Engineer: A lysine sits in a loop of our target, beside strands bearing isoleucines and a phenylalanine. The target is a DUF2963 domain-containing protein from Phytoplasma australiense, possibly just one domain of it, and the binder is a nanobody, numbered sequentially along its chain.

Target: MQKIKKQRNRYAEDIIEYDPTTGNKTKLIRHRRGGSKLFIKEYHPETSNLIQAIYFYPNGTKYVYIYDSQTGRRIKRTIYNKDNTIRHNQHFN

Starting nanobody: QVQLQESGGGLVQAGGSLRLSCAASGSLSSTDIVGWYRQAPGKQREFVAISYSTVTYYAGSVKGRFTISRDNAKNTVYLQMNSLEPEDTAVYYCNVNKNVLDYWGQGTQVTVSA

Predicted complex (target, then binder):
Amino acid sequence: MQKIKKQRNRYAEDIIEYDPTTGNKTKLIRHRRGGSKLFIKEYHPETSNLIQAIYFYPNGTKYVYIYDSQTGRRIKRTIYNKDNTIRHNQHFN
Amino acid sequence: QVQLQESGGGLVQAGGSLRLSCAASGSLSSTDIVGWYRQAPGKQREFVAISYSTVTYYAGSVKGRFTISRDNAKNTVYLQMNSLEPEDTAVYYCNVNKNVLDYWGQGTQVTVSA
């Protein structure tokens, strides 16, 4: 059974999911307090490294980052338009 | 590309109930993050409900009165709204996040009269 925790502060409200076996955070969904989505982050249940992040902007643009789950290195950034078409891709060495 | 279409809005007296539907043009899976947001005139869009996997989570102002659900066979998301109050008056938007892609419906108006 997955464990869910919610946290609220002056600026944001978080929904946090934990892996039931390792106890490590696996997903964080952040909303502006009383507002819309700010980001969704996913973490590897064993290493705790960030593996994927989606940042949402008011005009509908989304920045998506992919990371190596073992090293934590940033691999790729994709920028999506509101309609989910790709505006820009960047790979990192 | 997923198209989302909300329906079921309308005018209702305080204390009444409405059920909103959101039809998705593509398949919905249990790992898709589905949600409802609302925007009242002059206010920012605010979170109402979210569901994915076995998770459901509600804004405090609607908890106990609203229930999000889905029927994956019909690719449809629902919001059952009970004990409606004038403060629930807003345009309600369906939201689906499939992996990294984010989809929004056009909204359906809910008006709760005193």
């Amino acid at each position: 059974m997955q464990k869910i925790k919610k946290q609220r502060n002056r600026y944001a409200e978080d929904i946090i999911e934990y892996d039931p076996t390792t106890g490590n955070k696996t997903k964080l969904i952040r909303h502006r307090r009383g507002g819309s989505k700010l980001f969704i982050k996913e973490y590897h249940p064993e290493t705790s490294n960030l593996i994927q992040a989606i940042y949402f902007y008011p005009n509908g643009t989304k920045y998506v980052y992919i990371y190596d789950s073992q090293t934590g290195r940033r691999i790729k950034r994709t920028i999506y338009n509101k309609d989910n078409t790709i505006r820009h891709n960047q790979h990192f060495n | 590309q997923v198209q989302l279409q909300e329906s079921g809005g309308g005018l209702v007296q305080a204390g009444g109930s409405l059920r909103l539907s959101c039809a998705a043009s593509g398949s919905l899976s249990s790992t898709d993050i589905v949600g409802w947001y609302r925007q009242a005139p002059g206010k920012q869009r605010e979170f109402v409900a979210i569901s994915y996997s076995t998770v459901t989570y509600y804004a405090g102002s609607v908890k106990g009165r609203f229930t999000i659900s889905r029927d994956n066979a019909k690719n449809t998301v629902y919001l059952q709204m009970n004990s409606l109050e004038p403060e629930d008056t807003a345009v309600y938007y369906c939201n689906v996040n499939k992996n990294v892609l984010d989809y929004w419906g056009q909204g359906t108006q809910v008006t709760v009269s005193a």

Analyst: That lysine is the target's Lys37, which initially touches the binder's CDR3 loop. Every structure and outcome here is computed, with effects judged by comparing predicted interfaces, and nothing is measured.

Engineer: With the starting design as the reference, what do the binder edits Ile33 to Leu, Tyr52 to Ser and Asn99 to Tyr do?

Analyst: Predicted binding is weaker. In CDR2, Ser52 keeps a hydrogen bond to target Glu17 but loses the ring's packing against Lys27 and Ile29. That loss may outweigh new contacts from Leu33 to target Ile29 and Tyr99 to target Gln52.

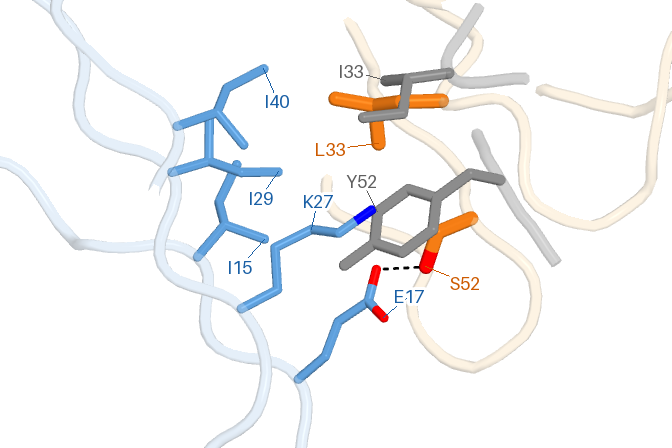
Tyr52 to Ser and Ile33 to Leu near target Glu17, Lys27 and Ile29, with old side chains gray, new ones orange and target residues blue. Only one of the repeated predictions is pictured each time, with dashes for its possible hydrogen bonds; the text counts only contacts that most of the models share.

Engineer: And Thr54 to Ser with Tyr57 to Asn, both in CDR2?

Analyst: Predicted binding is about the same, so the reference stays. Position 54 only grazes the target either way. Asn57 still touches target Ile15 but gives up tyrosine's contacts with Lys6 and Glu13, which seem dispensable.

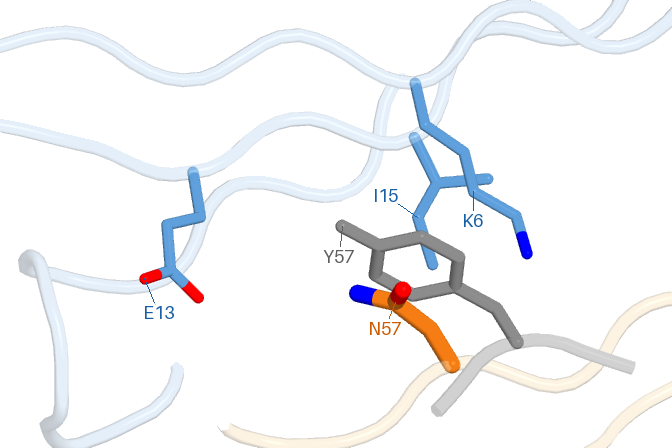
Tyr57 to Asn beside target Lys6, Glu13 and Ile15.

Engineer: What about Tyr52 to Ile, Asn99 to Asp and Leu101 to Arg?

Analyst: This variant is far less likely to bind, by the model. It has no reliable placement, so the contacts cannot single out a cause. The edits remove the ring at 52 and the leucine lying against target Tyr80 and Asn84.

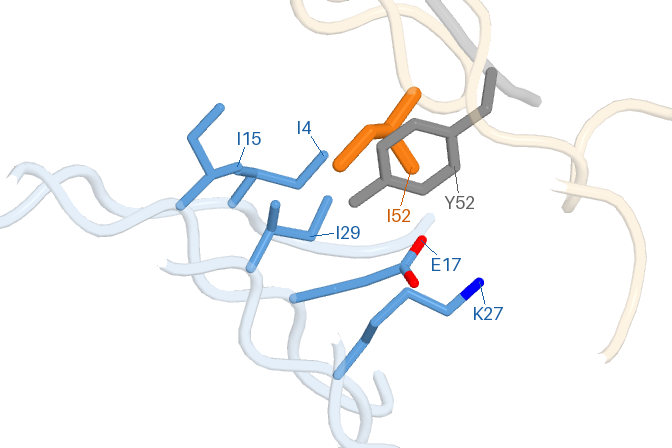
Tyr52 to Ile near target Glu17, Lys27 and Ile29.

Engineer: Suppose we combine Tyr52 to Phe, Tyr57 to Asn and Asn97 to Asp.

Analyst: Together they are predicted to destabilize the complex greatly, and the pose becomes uncertain. One suspect is Asp97, which would put a charge near the target's nonpolar Ile40, Ile54 and Phe56.

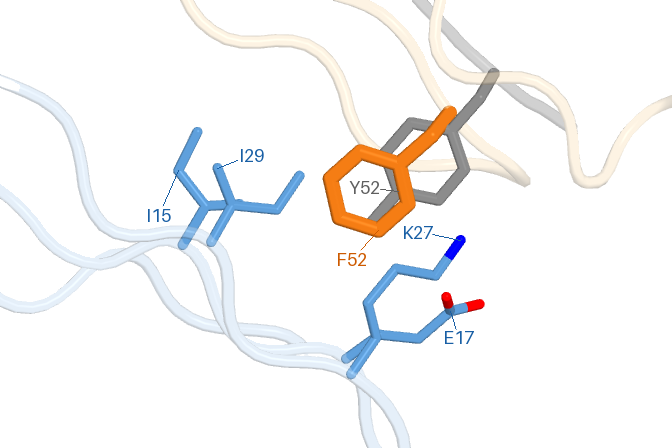
Tyr52 to Phe among target Ile15, Glu17, Lys27 and Ile29.

Engineer: How do Asn95 to Glu and Asn97 to Met fare in CDR3?

Analyst: Predicted binding is stronger, and this variant becomes the reference. Met97 packs against target Ile40 and Phe56, which asparagine only brushed. Glu95 turns a hydrogen bond with target Lys37 into a salt bridge, while binder Asp102 loses its own bridge to that lysine. Either edit could contribute.

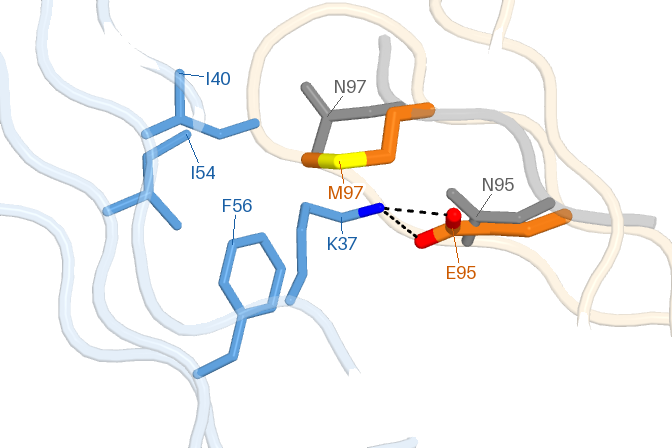
Asn97 to Met and Asn95 to Glu with target Lys37, Ile40 and Phe56.

Engineer: From there, Glu95 to Tyr and Asp102 to Leu?

Analyst: Predicted binding is much weaker, with no dependable pose. Glu95 paired with target Lys37, and Asp102 lay against target Lys62. Removing both acids probably leaves these positive charges poorly matched.

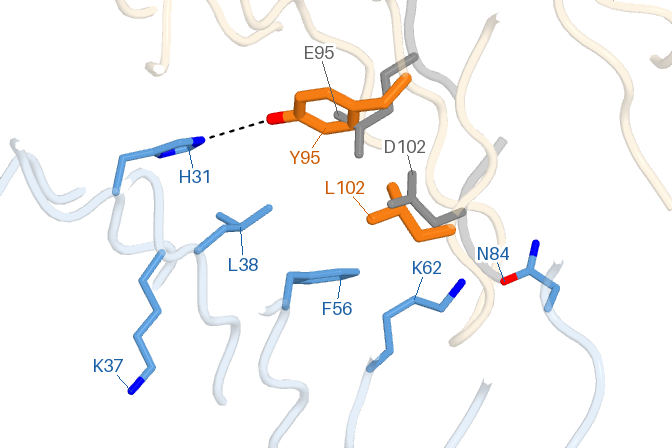
Asp102 to Leu and Glu95 to Tyr near target Lys37, Lys62 and Asn84.

Engineer: What happens with Tyr52 to Asn and Thr54 to Leu?

Analyst: By the model, the variant is much less likely to bind, and its position is unresolved. Thr54 hardly touched the target, so I suspect the loss of the ring covering target Lys27 and Ile29.

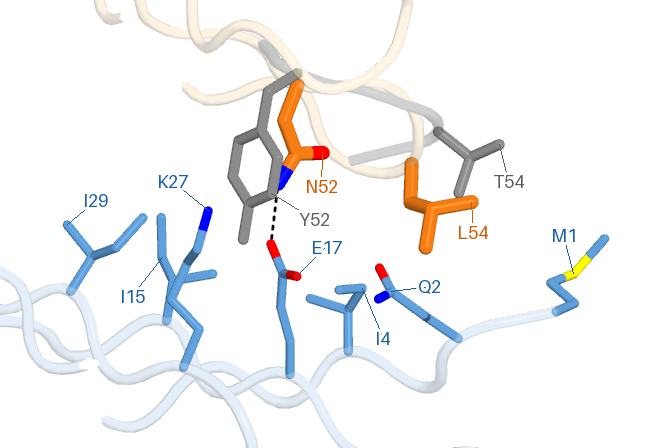
Tyr52 to Asn and Thr54 to Leu near target Gln2, Glu17, Lys27 and Ile29.

Engineer: Take Tyr52 to Phe, Glu95 to Asp and Leu101 to His.

Analyst: Predicted binding is far weaker. Asp95 still bridges to target Lys37, and Phe52 trades its hydrogen bond for wider packing. His101 keeps target Tyr80 but loses Asn84. These shifts don't readily explain so large a drop.

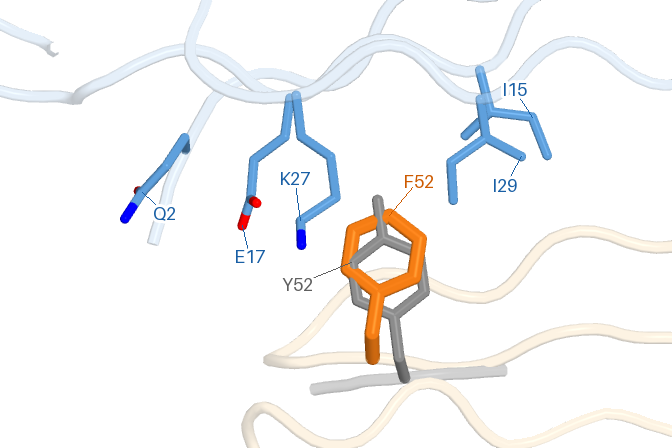
Tyr52 to Phe with target Ile15, Glu17, Lys27 and Ile29.

Engineer: And Ile33 to Gly alone, in CDR1?

Analyst: It is predicted to destabilize the complex severely. Ile33 only skimmed the target, yet without it binder Tyr37 stops packing against target His31, and hydrogen bonds from binder Phe47 to target Gly35 and binder Tyr52 to target Glu17 disappear. The isoleucine may support the surrounding binding surface.

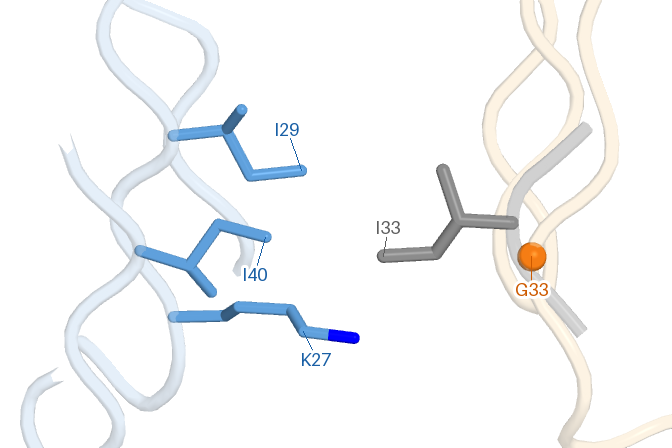
Ile33 to Gly near target Lys27, Ile29 and Ile40.

Engineer: What does Val100 to Leu do in CDR3?

Analyst: Predicted binding weakens. Valine nestles among target Ile54, Val64 and Tyr80, whereas leucine keeps only Val64 and touches Gln52 instead. The longer side chain apparently fits this patch less well.

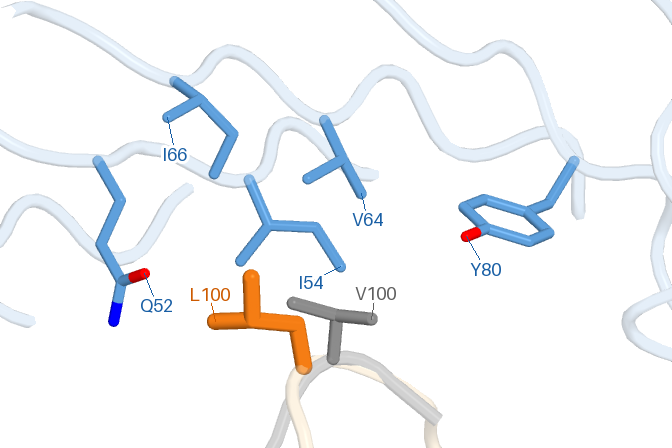
Val100 to Leu among target Gln52, Ile54, Val64 and Tyr80.

Engineer: How about Met97 to Val with Asp102 to Arg?

Analyst: The pair is far less likely to bind, by the model, which finds no convincing arrangement. Valine may fall short of target Ile40 and Phe56, and arginine would bring positive charge toward target Lys62.

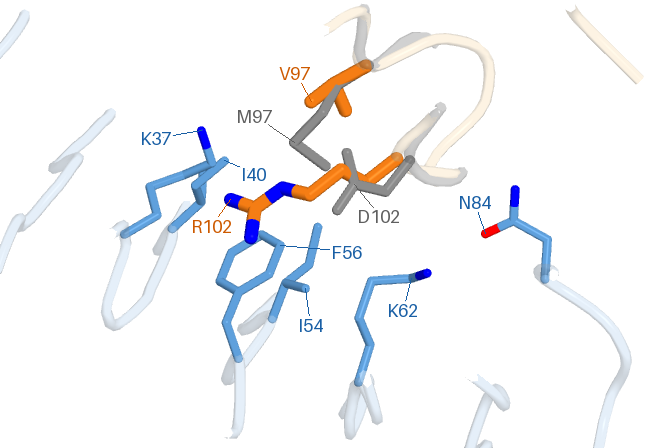
Asp102 to Arg and Met97 to Val, laid onto the reference pose near target Ile40, Phe56 and Lys62.

Engineer: What about Tyr52 to Phe by itself?

Analyst: That edit is predicted to stabilize the complex and joins the reference. The hydroxyl's bond to target Glu17 goes, but the ring now packs against Ile15 and Glu17 as well as Lys27 and Ile29. Packing seems to matter more here, and the earlier losses with Phe52 probably came from its companion edits.

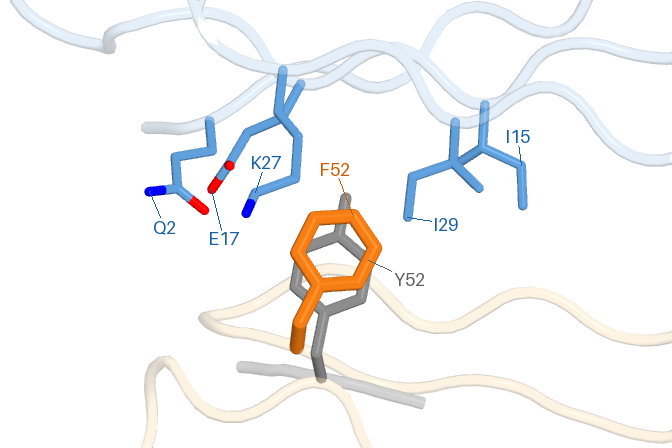
Tyr52 to Phe beside target Ile15, Glu17, Lys27 and Ile29.

Engineer: Then Thr31 to Asn, Tyr57 to Asn and Glu95 to Asn?

Analyst: Predicted binding strengthens, so all three enter the reference. Position 31 makes no lasting contact, and Asn57 keeps only target Ile15. Asn95 hydrogen-bonds to target Lys37, while binder Asp102 regains its salt bridge there. Binder Ile33 and Ile50 pick up target Ile29 and Ile15, respectively. No single edit can take the credit.

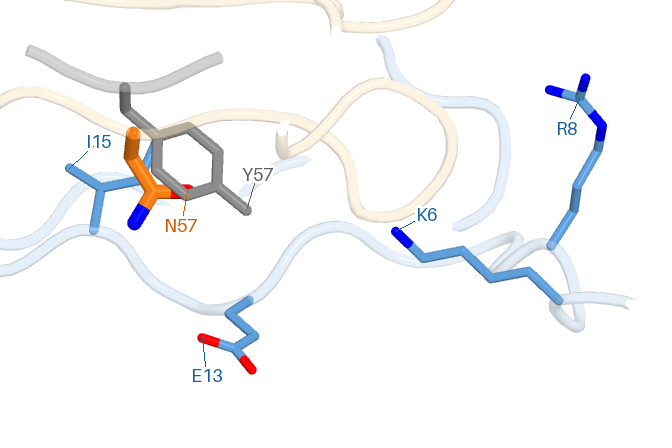
Tyr57 to Asn near target Lys6, Glu13 and Ile15.

Engineer: What follows from Asp102 to Ile?

Analyst: The variant is much less likely to bind, by the model, and has no trustworthy pose. Aspartate bridged to target Lys37, touched Lys62 and made a backbone hydrogen bond with Asn84. Isoleucine cannot pair with a lysine's charge, which plausibly explains the loss.

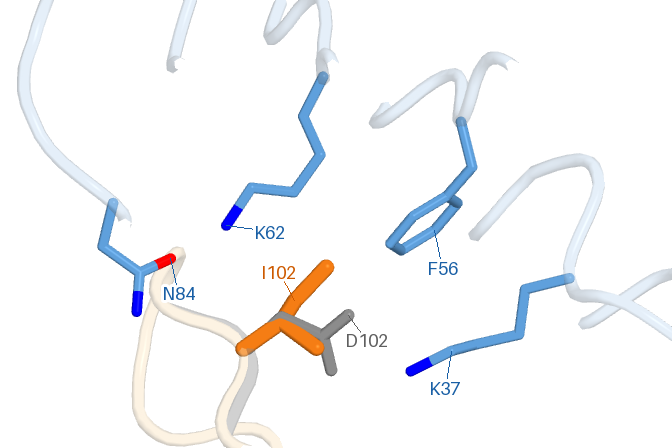
Asp102 to Ile, laid onto the reference pose near target Lys37, Lys62 and Asn84.

Engineer: And Ile50 to Val, Val55 to Arg and Leu101 to Met?

Analyst: Predicted binding drops sharply. Val50 and Met101 keep their predecessors' partners. Arg55 loses valine's packing against target Glu17 and forms no salt bridge, while binder Ser53 loses its hydrogen bond to that glutamate. The bulky arginine may disturb CDR2, though its effect isn't isolated.

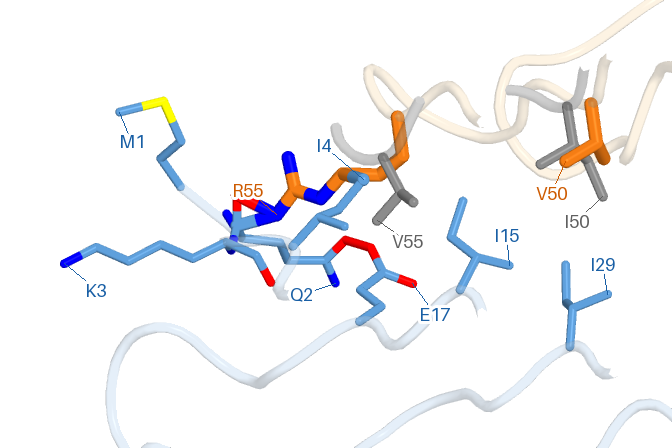
Val55 to Arg and Ile50 to Val near target Ile15 and Glu17.

Engineer: What does Met97 to Asp do?

Analyst: It is predicted to destabilize the complex greatly, leaving the docking uncertain. Methionine lay against target Lys37, Ile40 and Phe56. Despite the nearby lysine, this spot seems to need nonpolar packing, which fits the earlier variant containing Asp97.

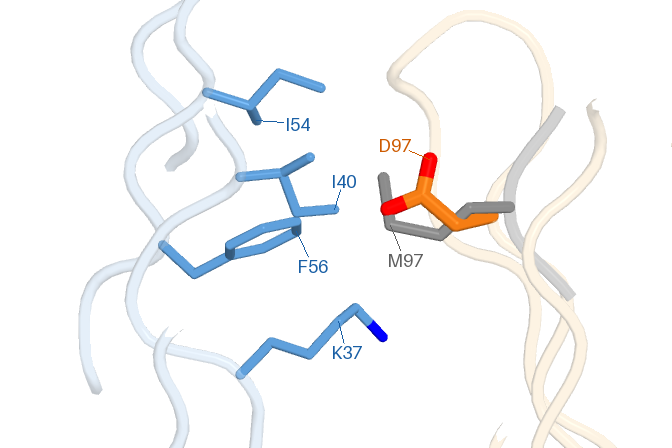
Met97 to Asp among target Lys37, Ile40, Ile54 and Phe56.

Engineer: And Leu101 to Ile?

Analyst: Predicted binding is weaker. Isoleucine still touches target Tyr80 and Asn84, but binder Met97 and Asp102 lose their packing and salt bridge, respectively, with target Lys37. Branching nearer the backbone may shift CDR3.

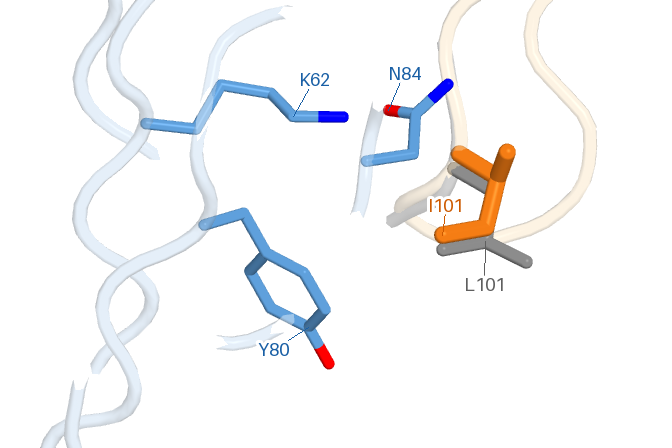
Leu101 to Ile beside target Lys62, Tyr80 and Asn84.

Engineer: Which design comes out best overall?

Analyst: The reference carrying Thr31 to Asn, Tyr52 to Phe, Tyr57 to Asn and Asn97 to Met, with position 95 back at asparagine. Its predicted binding is far stronger than the starting design's, and its modelled interface is confident.

Final nanobody: QVQLQESGGGLVQAGGSLRLSCAASGSLSSNDIVGWYRQAPGKQREFVAISFSTVTNYAGSVKGRFTISRDNAKNTVYLQMNSLEPEDTAVYYCNVMKNVLDYWGQGTQVTVSA

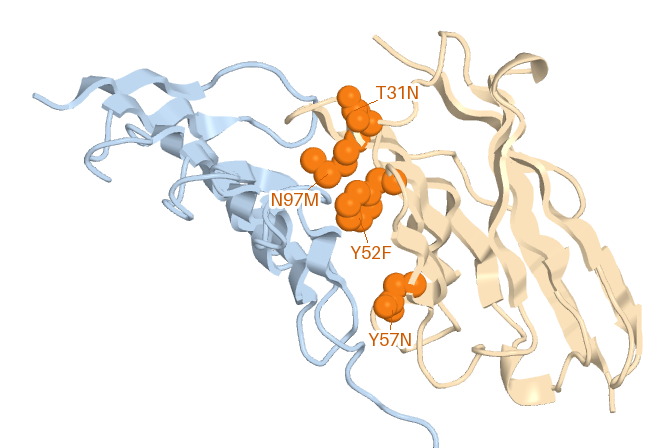
The final complex, with the target pale blue, the binder pale orange and side chains that differ from the start as orange spheres.

Engineer: So what does this target want from a binder?

Analyst: The predictions favor nonpolar packing on its strands: Phe52 over target Ile15, Lys27 and Ile29, Met97 against Ile40 and Phe56, compact Val100 among Ile54, Val64 and Tyr80, and Leu101 against Tyr80 and Asn84. They also favor acidic Asp102 beside target Lys37 and Lys62, with neutral Asn95 sufficient as a second partner for Lys37. Binder Ile33 appears to support the framework contacts from Tyr37 and Phe47 to target His31 and Gly35. By the model, avoid glycine at binder position 33, aspartate at 97, leucine at 100, isoleucine at 101 and losing the acid at 102. Removing the ring at 52 also looks costly, though that only occurs alongside other edits.